# Substitutions in a nanobody against a Sporosarcina thioesterase domain

The starting design is a nanobody (VHH) whose three binding loops, CDR1 to CDR3, lie across strands and neighboring loops of a thioesterase domain-containing protein from a Sporosarcina species. All structures and binding effects here are inferred by computation, not measured.

Target sequence: MGDVCVKTVVSDKVKNINNTLHGGAIVSLMDVAISSTLRSIHPEPVTTVSLTTNFINPAEFGKTVYASASIVDSKSRIRYVNSRVLDEDGKVIADGMGVFSLLKTNNKT

Starting nanobody: QVQLQESGGGLVQPGGSLRLSCAASGSTSRVFLWGWYRQPPGKQREWVATISPLGDPNYADSVKGRFAISRDNAKNTVYLQMNDLKPEDTAVYYCNAMTVTSNSWGQGTQVTVSS

A model of the two together, with the target as the first chain:
């Protein structure tokens, strides 16, 4: 279990009308948190097979949001991972479940 | 299923200090966000402080400058240092531990500030 957490500030989004970009940013933050957690434990590169996200509360302008992940199970090169995004006050912004794959590495003896 | 063990409450004079501790055990999930909440007599539970996995604290205005939250990730423990205590700080204090999958509460510890 890696102690990896990533953060970003919901600031300045000089926004546009595109709420989809904000949802995409949350998913990207979750993906980074999961990938970083797996890389902290495994030497192999990782790739995303799937990541399902539930958007629960809006991320408020001016607040910092944090993403973290926890490995649920492992089978062969597959890792099953939960992730969550919270704001600085503990409000749940999003939950996610992901399937990630460890890629084969060149074995150099 | 994170289990929380609180300690450090008690009776203290105005202007005094107390340090609360809360340790998590049980589940293998590490605590993502620690929080302290309090319930004054006859009132609803209110937020006091949170601390992120990166050590970034956040405080309610009523305690800012007097209370300090900290965490020890190796011990899976959160602390609340309470200085310059006032009668209005009298409450049952609860620790809260959020993991990626769960949200757990302690049983509470009584803090009484009385002259």
């Amino acid at each position: 279990m890696g102690d990896v957490c990533v953060k970003t500030v919901v600031s300045d989004k000089v926004k546009n009308i595109n709420n989809t970009l904000h949802g995409g940013a949350i998913v990207s933050l979750m993906d980074v948190a999961i990938s970083s957690t797996l890389r902290s434990i495994h030497p192999e590169p990782v790739t995303t097979v799937s990541l399902t996200t539930n958007f629960i509360n809006p991320a408020e302008f001016g607040k910092t949001v944090y993403a973290s992940a926890s490995i649920v199970d492992s089978k062969s090169r597959i890792r099953y991972v939960n992730s969550r995004v919270l704001d600085e006050d503990g409000k749940v912004i999003a939950d996610g479940m992901g399937v990630f794959s460890l890629l084969k590495t060149n074995n150099k003896t | 299923q994170v289990q929380l063990q609180e300690s450090g409450g008690g009776l203290v004079q105005p202007g005094g200090s107390l340090r609360l501790s809360c340790a998590a055990s049980g589940s293998t999930s590490r605590v993502f966000l620690w929080g302290w909440y309090r319930q004054p007599p006859g009132k609803q539970r209110e937020w006091v402080a949170t601390i992120s996995p990166l050590g970034d604290p956040n405080y309610a205005d009523s305690v800012k400058g007097r209370f300090a939250i900290s965490r020890d990730n190796a011990k899976n423990t959160v602390y609340l240092q309470m200085n310059d205590l006032k009668p209005e700080d009298t409450a049952v204090y609860y620790c809260n531990a959020m993991t990626v999958t769960s949200n757990s509460w302690g049983q509470g510890t009584q803090v009484t500030v009385s002259s």

Numbering is sequential along each chain, with no antibody scheme. Residues belong to the nanobody unless marked as the target's.

In CDR1, Phe32 covers target Tyr66, Ala67, Ser68, Arg84 and Leu86, while Arg30 pairs with target Asp3. In CDR2, Asp56 engages target Lys7 and Tyr66, and Thr50 hydrogen-bonds to the backbone of target Glu88. In CDR3, Val100 rests on target Ser68 to Ser70, Asn82 and Ser83.

## Round 1: p.Ser29Gly/p.Arg30Ile

What happens when these CDR1 neighbors change together?

The variant is inferior by the score, so the starting design stays. It has no reliable modelled placement. Ser29 only grazed target Ser70, but Arg30 formed a salt bridge with target Asp3 that isoleucine cannot make, a plausible cost.

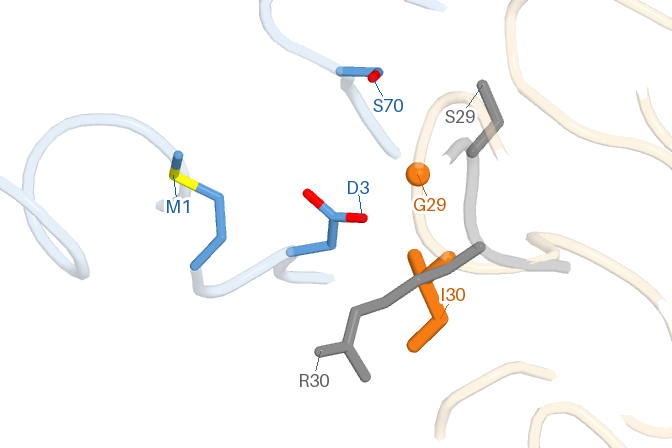
p.Ser29Gly/p.Arg30Ile near target Met1, Asp3 and Ser70, with old side chains gray, new ones orange and target residues blue. Dashes in these pictures mark polar contacts in a single prediction; a bond that most other predictions lack is treated as absent in the text.

## Round 2: p.Phe32Glu/p.Pro53Lys

How do new charges in CDR1 and CDR2 fare?

They are predicted to destabilize the complex and are dropped. Phe32 covered a partly hydrophobic patch, and Pro53 touched target Cys5. The new arrangement is uncertain, but burying either charge could be costly.

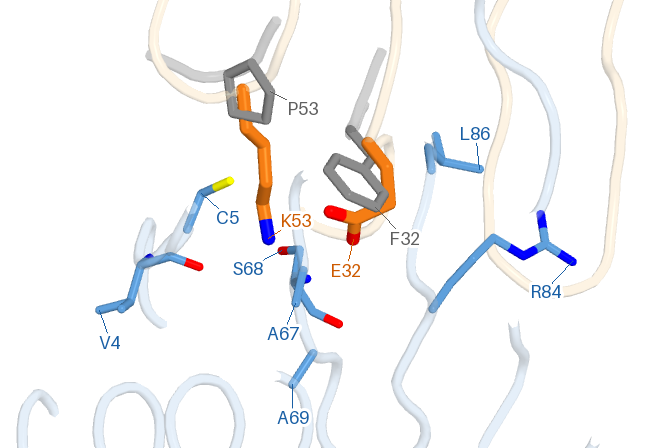
p.Phe32Glu/p.Pro53Lys laid onto the earlier pose, near target Cys5, Ser68, Arg84 and Leu86.

## Round 3: p.Ser29Ile/p.Asp56Ser

What follows from isoleucine in CDR1 and serine in CDR2?

The pair underperforms the starting design in silico and is discarded. No dependable pose emerges. Ser29 contributed little contact, so the likelier cause is losing Asp56, which paired with target Lys7 and hydrogen-bonded to target Tyr66.

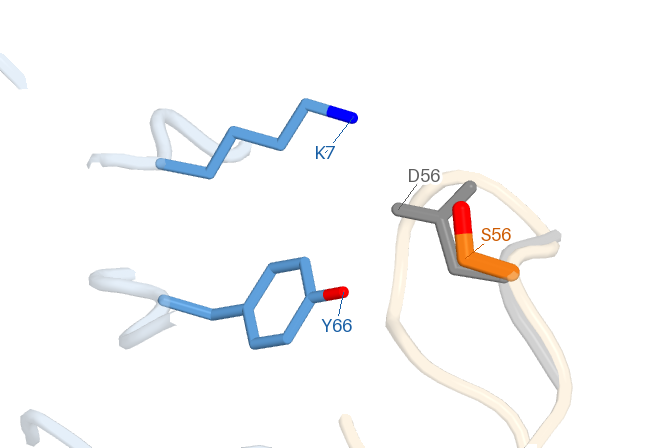
p.Asp56Ser laid onto the earlier pose, beside target Lys7 and Tyr66.

## Round 4: p.Thr50Tyr/p.Asp56Leu

What do larger side chains do at these CDR2 positions?

They are computed to be unfavorable and are not kept. The pose is unresolved. Leucine cannot pair with target Lys7, and tyrosine may be too bulky where Thr50 met the backbone of target Glu88.

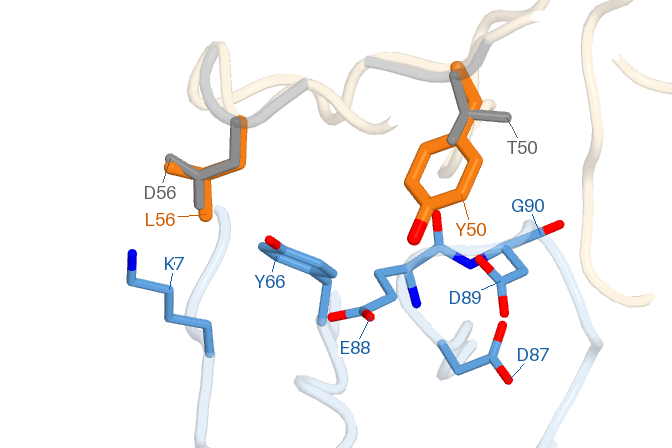
p.Thr50Tyr/p.Asp56Leu laid onto the earlier pose, near target Lys7, Tyr66 and Glu88.

## Round 5: p.Ser52His/p.Thr101Asn

How do these polar exchanges in CDR2 and CDR3 compare?

The result is inferior by the score, leaving the starting design in place. Ser52 lay against target Tyr66 and Thr101 against target Asn82. Histidine might crowd the tyrosine, but without a trustworthy pose the cause stays open.

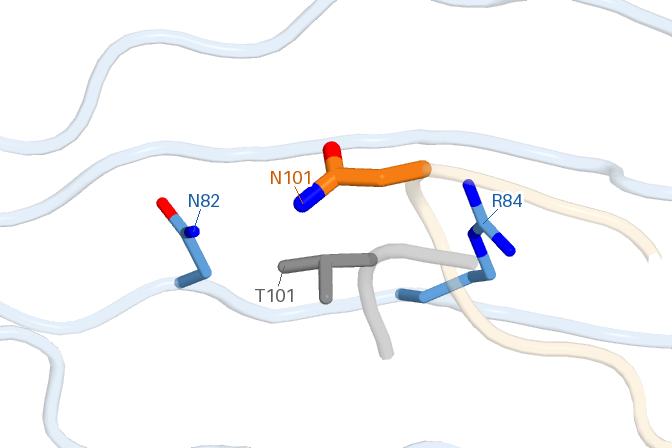
p.Thr101Asn laid onto the earlier pose, near target Asn82 and Arg84.

## Round 6: p.Met98His

What does histidine do in place of this CDR3 methionine?

It is predicted to stabilize the complex, giving a new best design so far. His98 keeps methionine's contact with target Leu86 and adds a hydrogen bond to the backbone of target Gly90. Thr50 also gains contact with target Asp89. A side chain offering both packing and polarity seems to suit this spot.

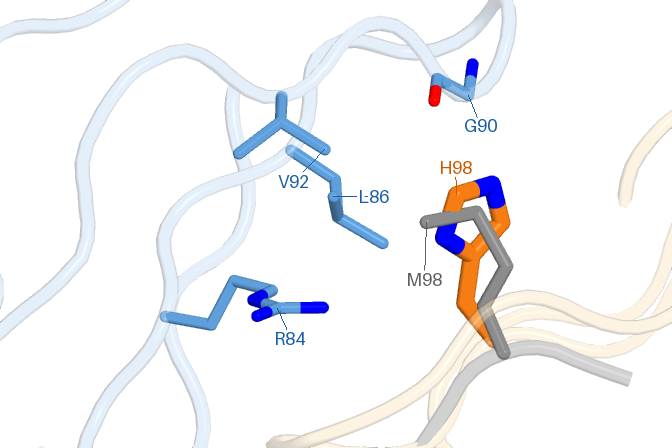
p.Met98His among target Arg84, Leu86, Gly90 and Val92.

## Round 7: p.Arg30Tyr/p.Ser52Thr

How do tyrosine in CDR1 and threonine in CDR2 affect the His98 design?

The variant underperforms by a wide margin in silico and is dropped. Its placement is uncertain. Tyrosine cannot replace Arg30's salt bridge to target Asp3, and threonine's extra methyl may fit poorly against target Tyr66.

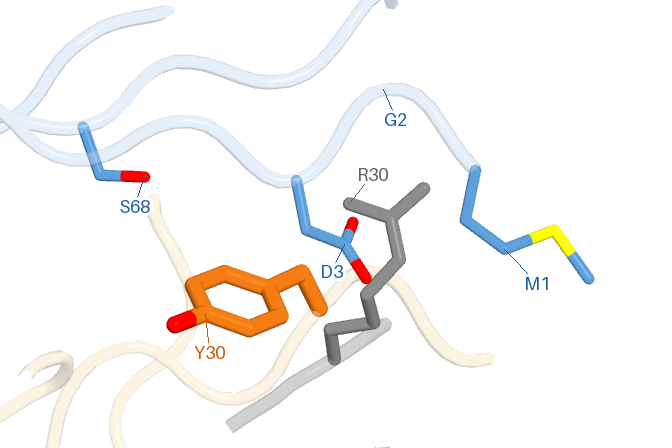
p.Arg30Tyr near target Met1, Gly2, Asp3 and Ser68.

## Round 8: p.Leu54Val

Does shortening this CDR2 side chain matter?

The variant is about level by the score, so Leu54 stays. Leucine lay against target Cys5 and Lys7, whereas valine only brushes the cysteine. That packing apparently contributes little.

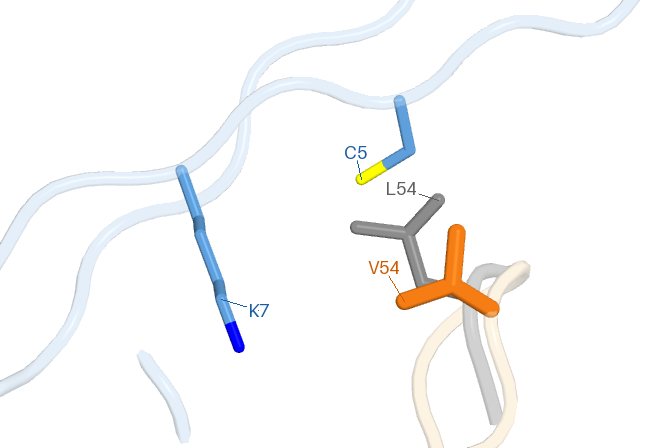
p.Leu54Val beside target Cys5 and Lys7.

## Round 9: p.Leu54Trp/p.Ser102Glu

What comes of tryptophan in CDR2 with glutamate in CDR3?

The pair is computed to be strongly unfavorable and is set aside. No reliable pose is found. Tryptophan may overfill leucine's place by target Cys5 and Lys7. Ser102 only skimmed target Arg84, and any attraction glutamate has for that arginine does not rescue the variant.

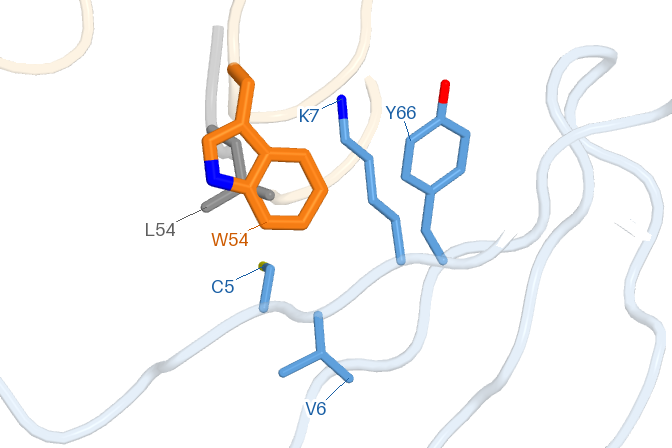
p.Leu54Trp near target Cys5, Val6, Lys7 and Tyr66.

## Round 10: p.Asn58His/p.Thr99Glu

How does histidine in CDR2 combine with glutamate in CDR3?

The variant outperforms the best design so far in silico, and both substitutions carry forward. Asn58 simply touched target Glu88, while His58 nestles against and hydrogen-bonds to both target Tyr66 and Glu88. Glu99, like threonine before it, hardly meets target Arg84, so His58 is the likelier contributor, though it is not tested alone. Elsewhere, Phe32 reaches target Cys5 and Leu33 reaches target Tyr66, while His98 loses its hydrogen bond.

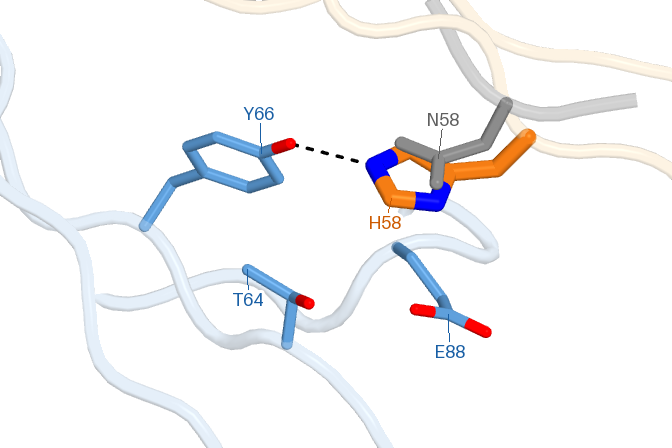
p.Asn58His near target Thr64, Tyr66 and Glu88.

## Round 11: p.His98Asn/p.Val100Gly

What is the effect of two smaller CDR3 residues?

They are predicted to destabilize the complex greatly and are not retained. The pose becomes uncertain. Glycine removes the side chain that sat between target Ser68 and Asn82 and may loosen the loop. Asparagine may also cover target Leu86 and Gly90 less well than histidine.

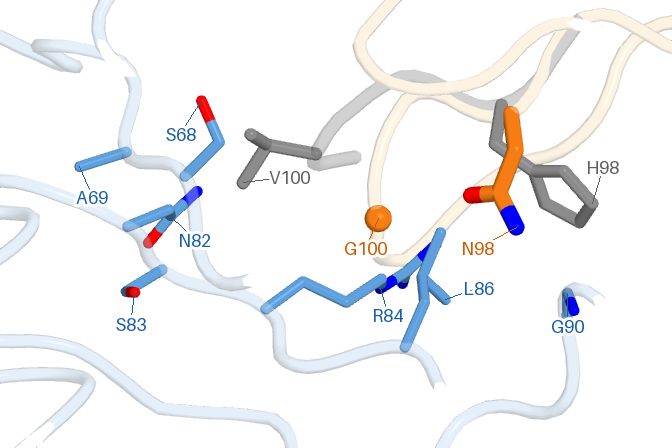
p.His98Asn/p.Val100Gly laid onto the earlier pose, near target Ser68, Asn82, Leu86 and Gly90.

## Round 12: p.Phe32Asn/p.Val100Thr

How do polar residues fare at these CDR1 and CDR3 positions?

The variant is inferior by the score and is dropped. Both new residues hydrogen-bond to target Ser68, and Thr100 keeps most of valine's contacts. Asn32, however, gives up the ring's contacts with target Cys5, Tyr66, Ala67, Arg84 and Leu86. The new bonds apparently do not repay the lost packing.

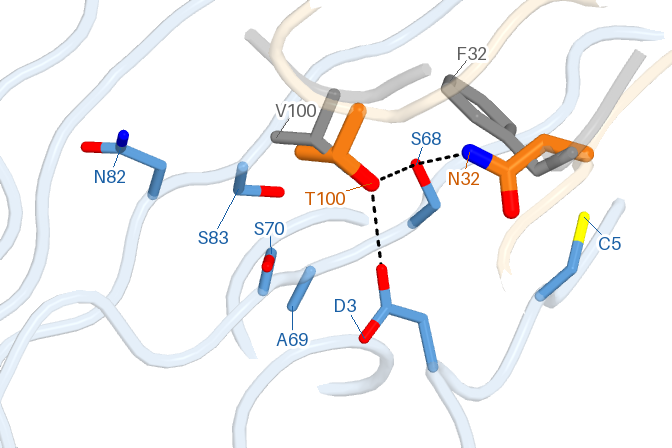
p.Phe32Asn/p.Val100Thr near target Cys5, Ser68, Ser70 and Asn82.

## Round 13: p.Thr50His/p.Ser102Asp

What about histidine in CDR2 with aspartate in CDR3?

This pair is far inferior by the score and is discarded. It yields no dependable placement. Histidine may not reproduce Thr50's hydrogen bond to the backbone of target Glu88. Ser102's faint contact with target Arg84 says little about aspartate's role.

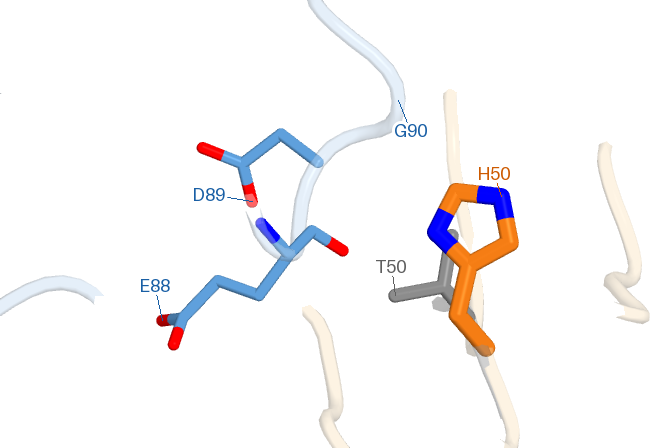
p.Thr50His beside target Glu88, Asp89 and Gly90.

## Round 14: p.Phe32Ile/p.Thr50Val

What do branched aliphatic residues do in CDR1 and CDR2?

They are computed to be very unfavorable, and neither is kept. The pose is unresolved. Isoleucine lacks the broad face that Phe32 spread from target Cys5 to Leu86. Valine matches threonine's shape but lacks the hydroxyl that probably bonds to target Glu88.

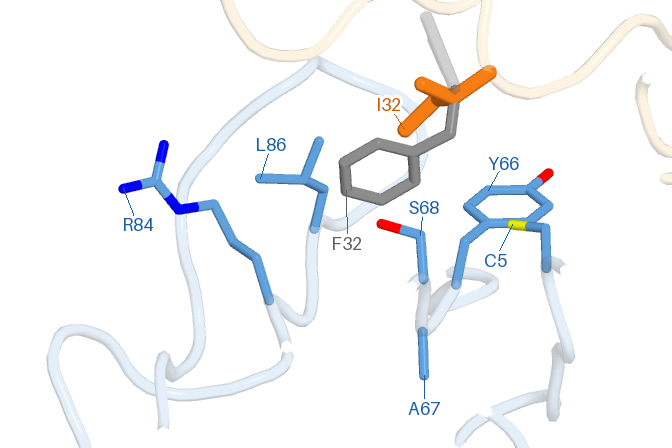
p.Phe32Ile among target Cys5, Tyr66, Ser68, Arg84 and Leu86.

## Round 15: p.His98Lys/p.Glu99Thr

What happens when CDR3 takes a lysine and returns to Thr99?

The variant is superior by the score and becomes the best design so far. Lys98 lies against target Leu86 and Gly90 as histidine did, and position 99 still only grazes target Arg84. Arg30 regains its salt bridge with target Asp3, which had lapsed, while Thr101 loses its packing against target Asn82. The nearly unchanged contacts at the substituted positions do not explain the gain.

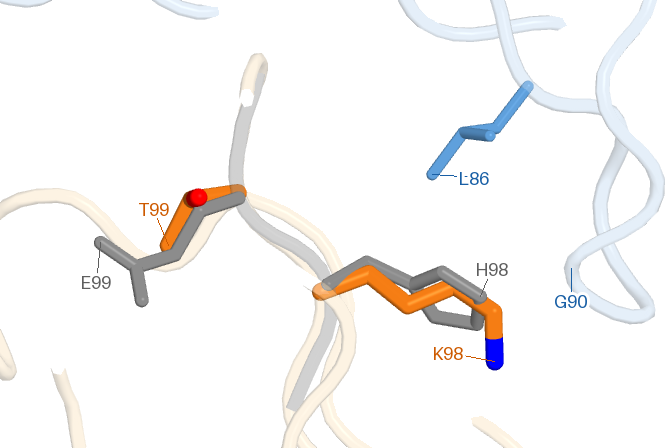
p.His98Lys/p.Glu99Thr near target Leu86 and Gly90.

## Round 16: p.Leu33Val/p.Val100Ile

How does trimming a CDR1 side chain while extending one in CDR3 work out?

The pair is predicted to destabilize the complex severely and is dropped. No trustworthy pose results. Valine may fall short of target Tyr66 and Leu86, which Leu33 touched, and isoleucine may overfill Val100's place by target Ser68 and Asn82.

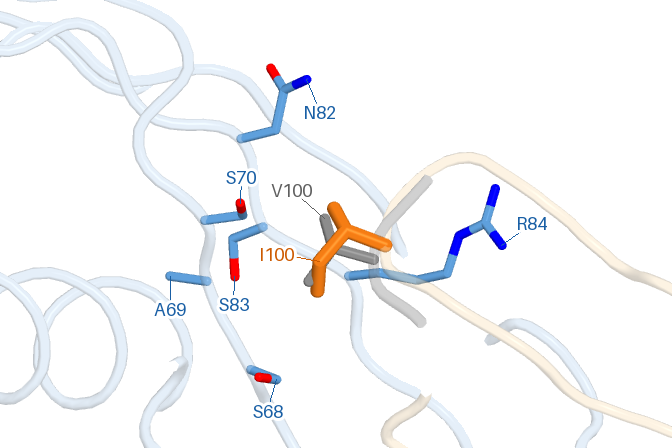
p.Val100Ile among target Ser68, Ala69, Ser70, Asn82, Ser83 and Arg84.

## Round 17: p.Phe32Ile/p.Thr101Pro

What results from isoleucine in CDR1 with proline in CDR3?

The variant underperforms heavily in silico and is not carried forward. Ile32 retains only target Ser68 and Leu86 from the ring's footprint, suggesting that hydrophobicity alone is not enough. Pro101 brushes target Arg84 instead of Asn82 and may constrain the loop. Arg30's salt bridge and Pro53's contact with target Cys5 also disappear.

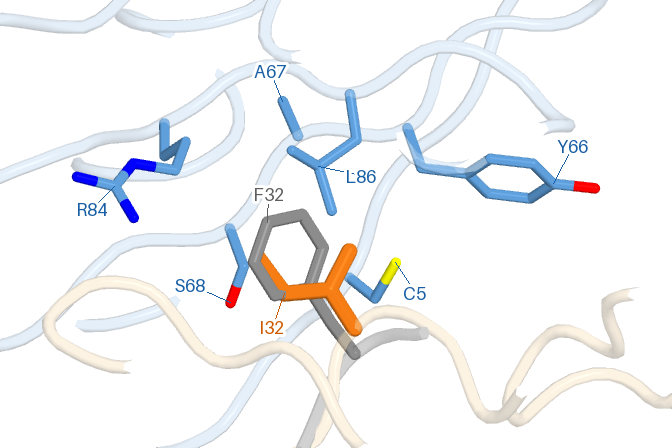
p.Phe32Ile near target Cys5, Tyr66, Ala67, Ser68, Arg84 and Leu86.

## Round 18: p.Pro53Asn/p.Asn103Asp

How do asparagine in CDR2 and aspartate in CDR3 fare?

They are computed to be favorable, and both are kept. Asn103 had no lasting target contact, whereas Asp103 forms a salt bridge with target Arg84. Asn53 preserves proline's contact with target Cys5, while Leu54 gains packing against target Cys5 and Tyr66, and Asp56 against target Lys7. Both the charge pair and a resettled CDR2 may contribute.

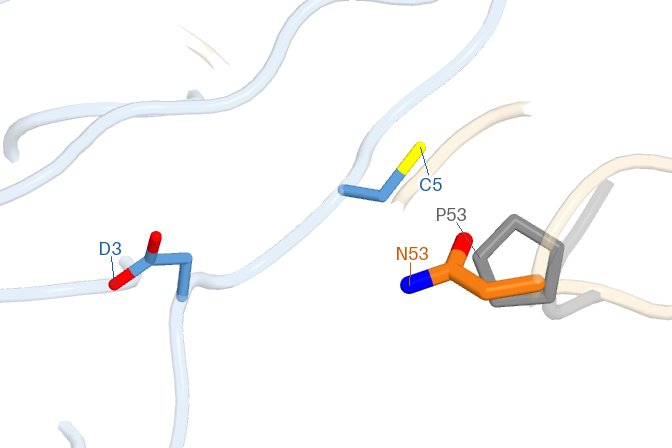
p.Pro53Asn near target Asp3 and Cys5.

## The resulting design

The best design overall carries p.Pro53Asn/p.Asn58His/p.Met98Lys/p.Asn103Asp. It far outperforms the starting design in silico, and its interface is modelled with confidence. Framework residues Tyr37 and Trp47 also meet target Asp89.

Final nanobody: QVQLQESGGGLVQPGGSLRLSCAASGSTSRVFLWGWYRQPPGKQREWVATISNLGDPHYADSVKGRFAISRDNAKNTVYLQMNDLKPEDTAVYYCNAKTVTSDSWGQGTQVTVSS

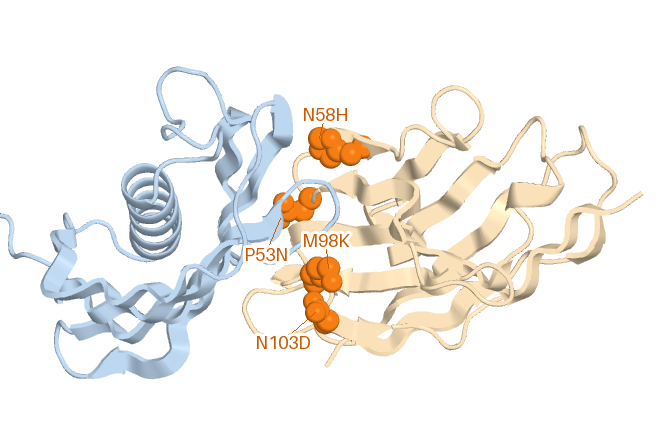
The whole final complex, with the target pale blue, the nanobody pale orange and side chains that differ from the start as orange spheres.

## What this target wants from a binder

Most substitutions came in pairs, so preferences at single positions are largely inferred. The predictions favor a hydrophobic center: an aromatic ring at 32 and leucine at 33 over target Tyr66 and Leu86, with valine at 100 by target Ser68 and Asn82. At 98, they favor histidine or lysine, both of which reach target Leu86 and Gly90.

Around that center, they favor complementary charges: Arg30 for target Asp3, Asp56 for target Lys7 and Asp103 for target Arg84. Thr50 and His58 supply hydrogen bonds to target Glu88, with His58 also engaging target Tyr66. Position 54 tolerates valine as well as leucine, and 53 accepts asparagine.

The predictions argue against replacing Phe32, Thr50 or Val100, even with similar residues, and against removing the charge at 30 or 56. Variants with a larger residue at 52, tryptophan at 54 or an acid at 102 also scored poorly, though always alongside another substitution.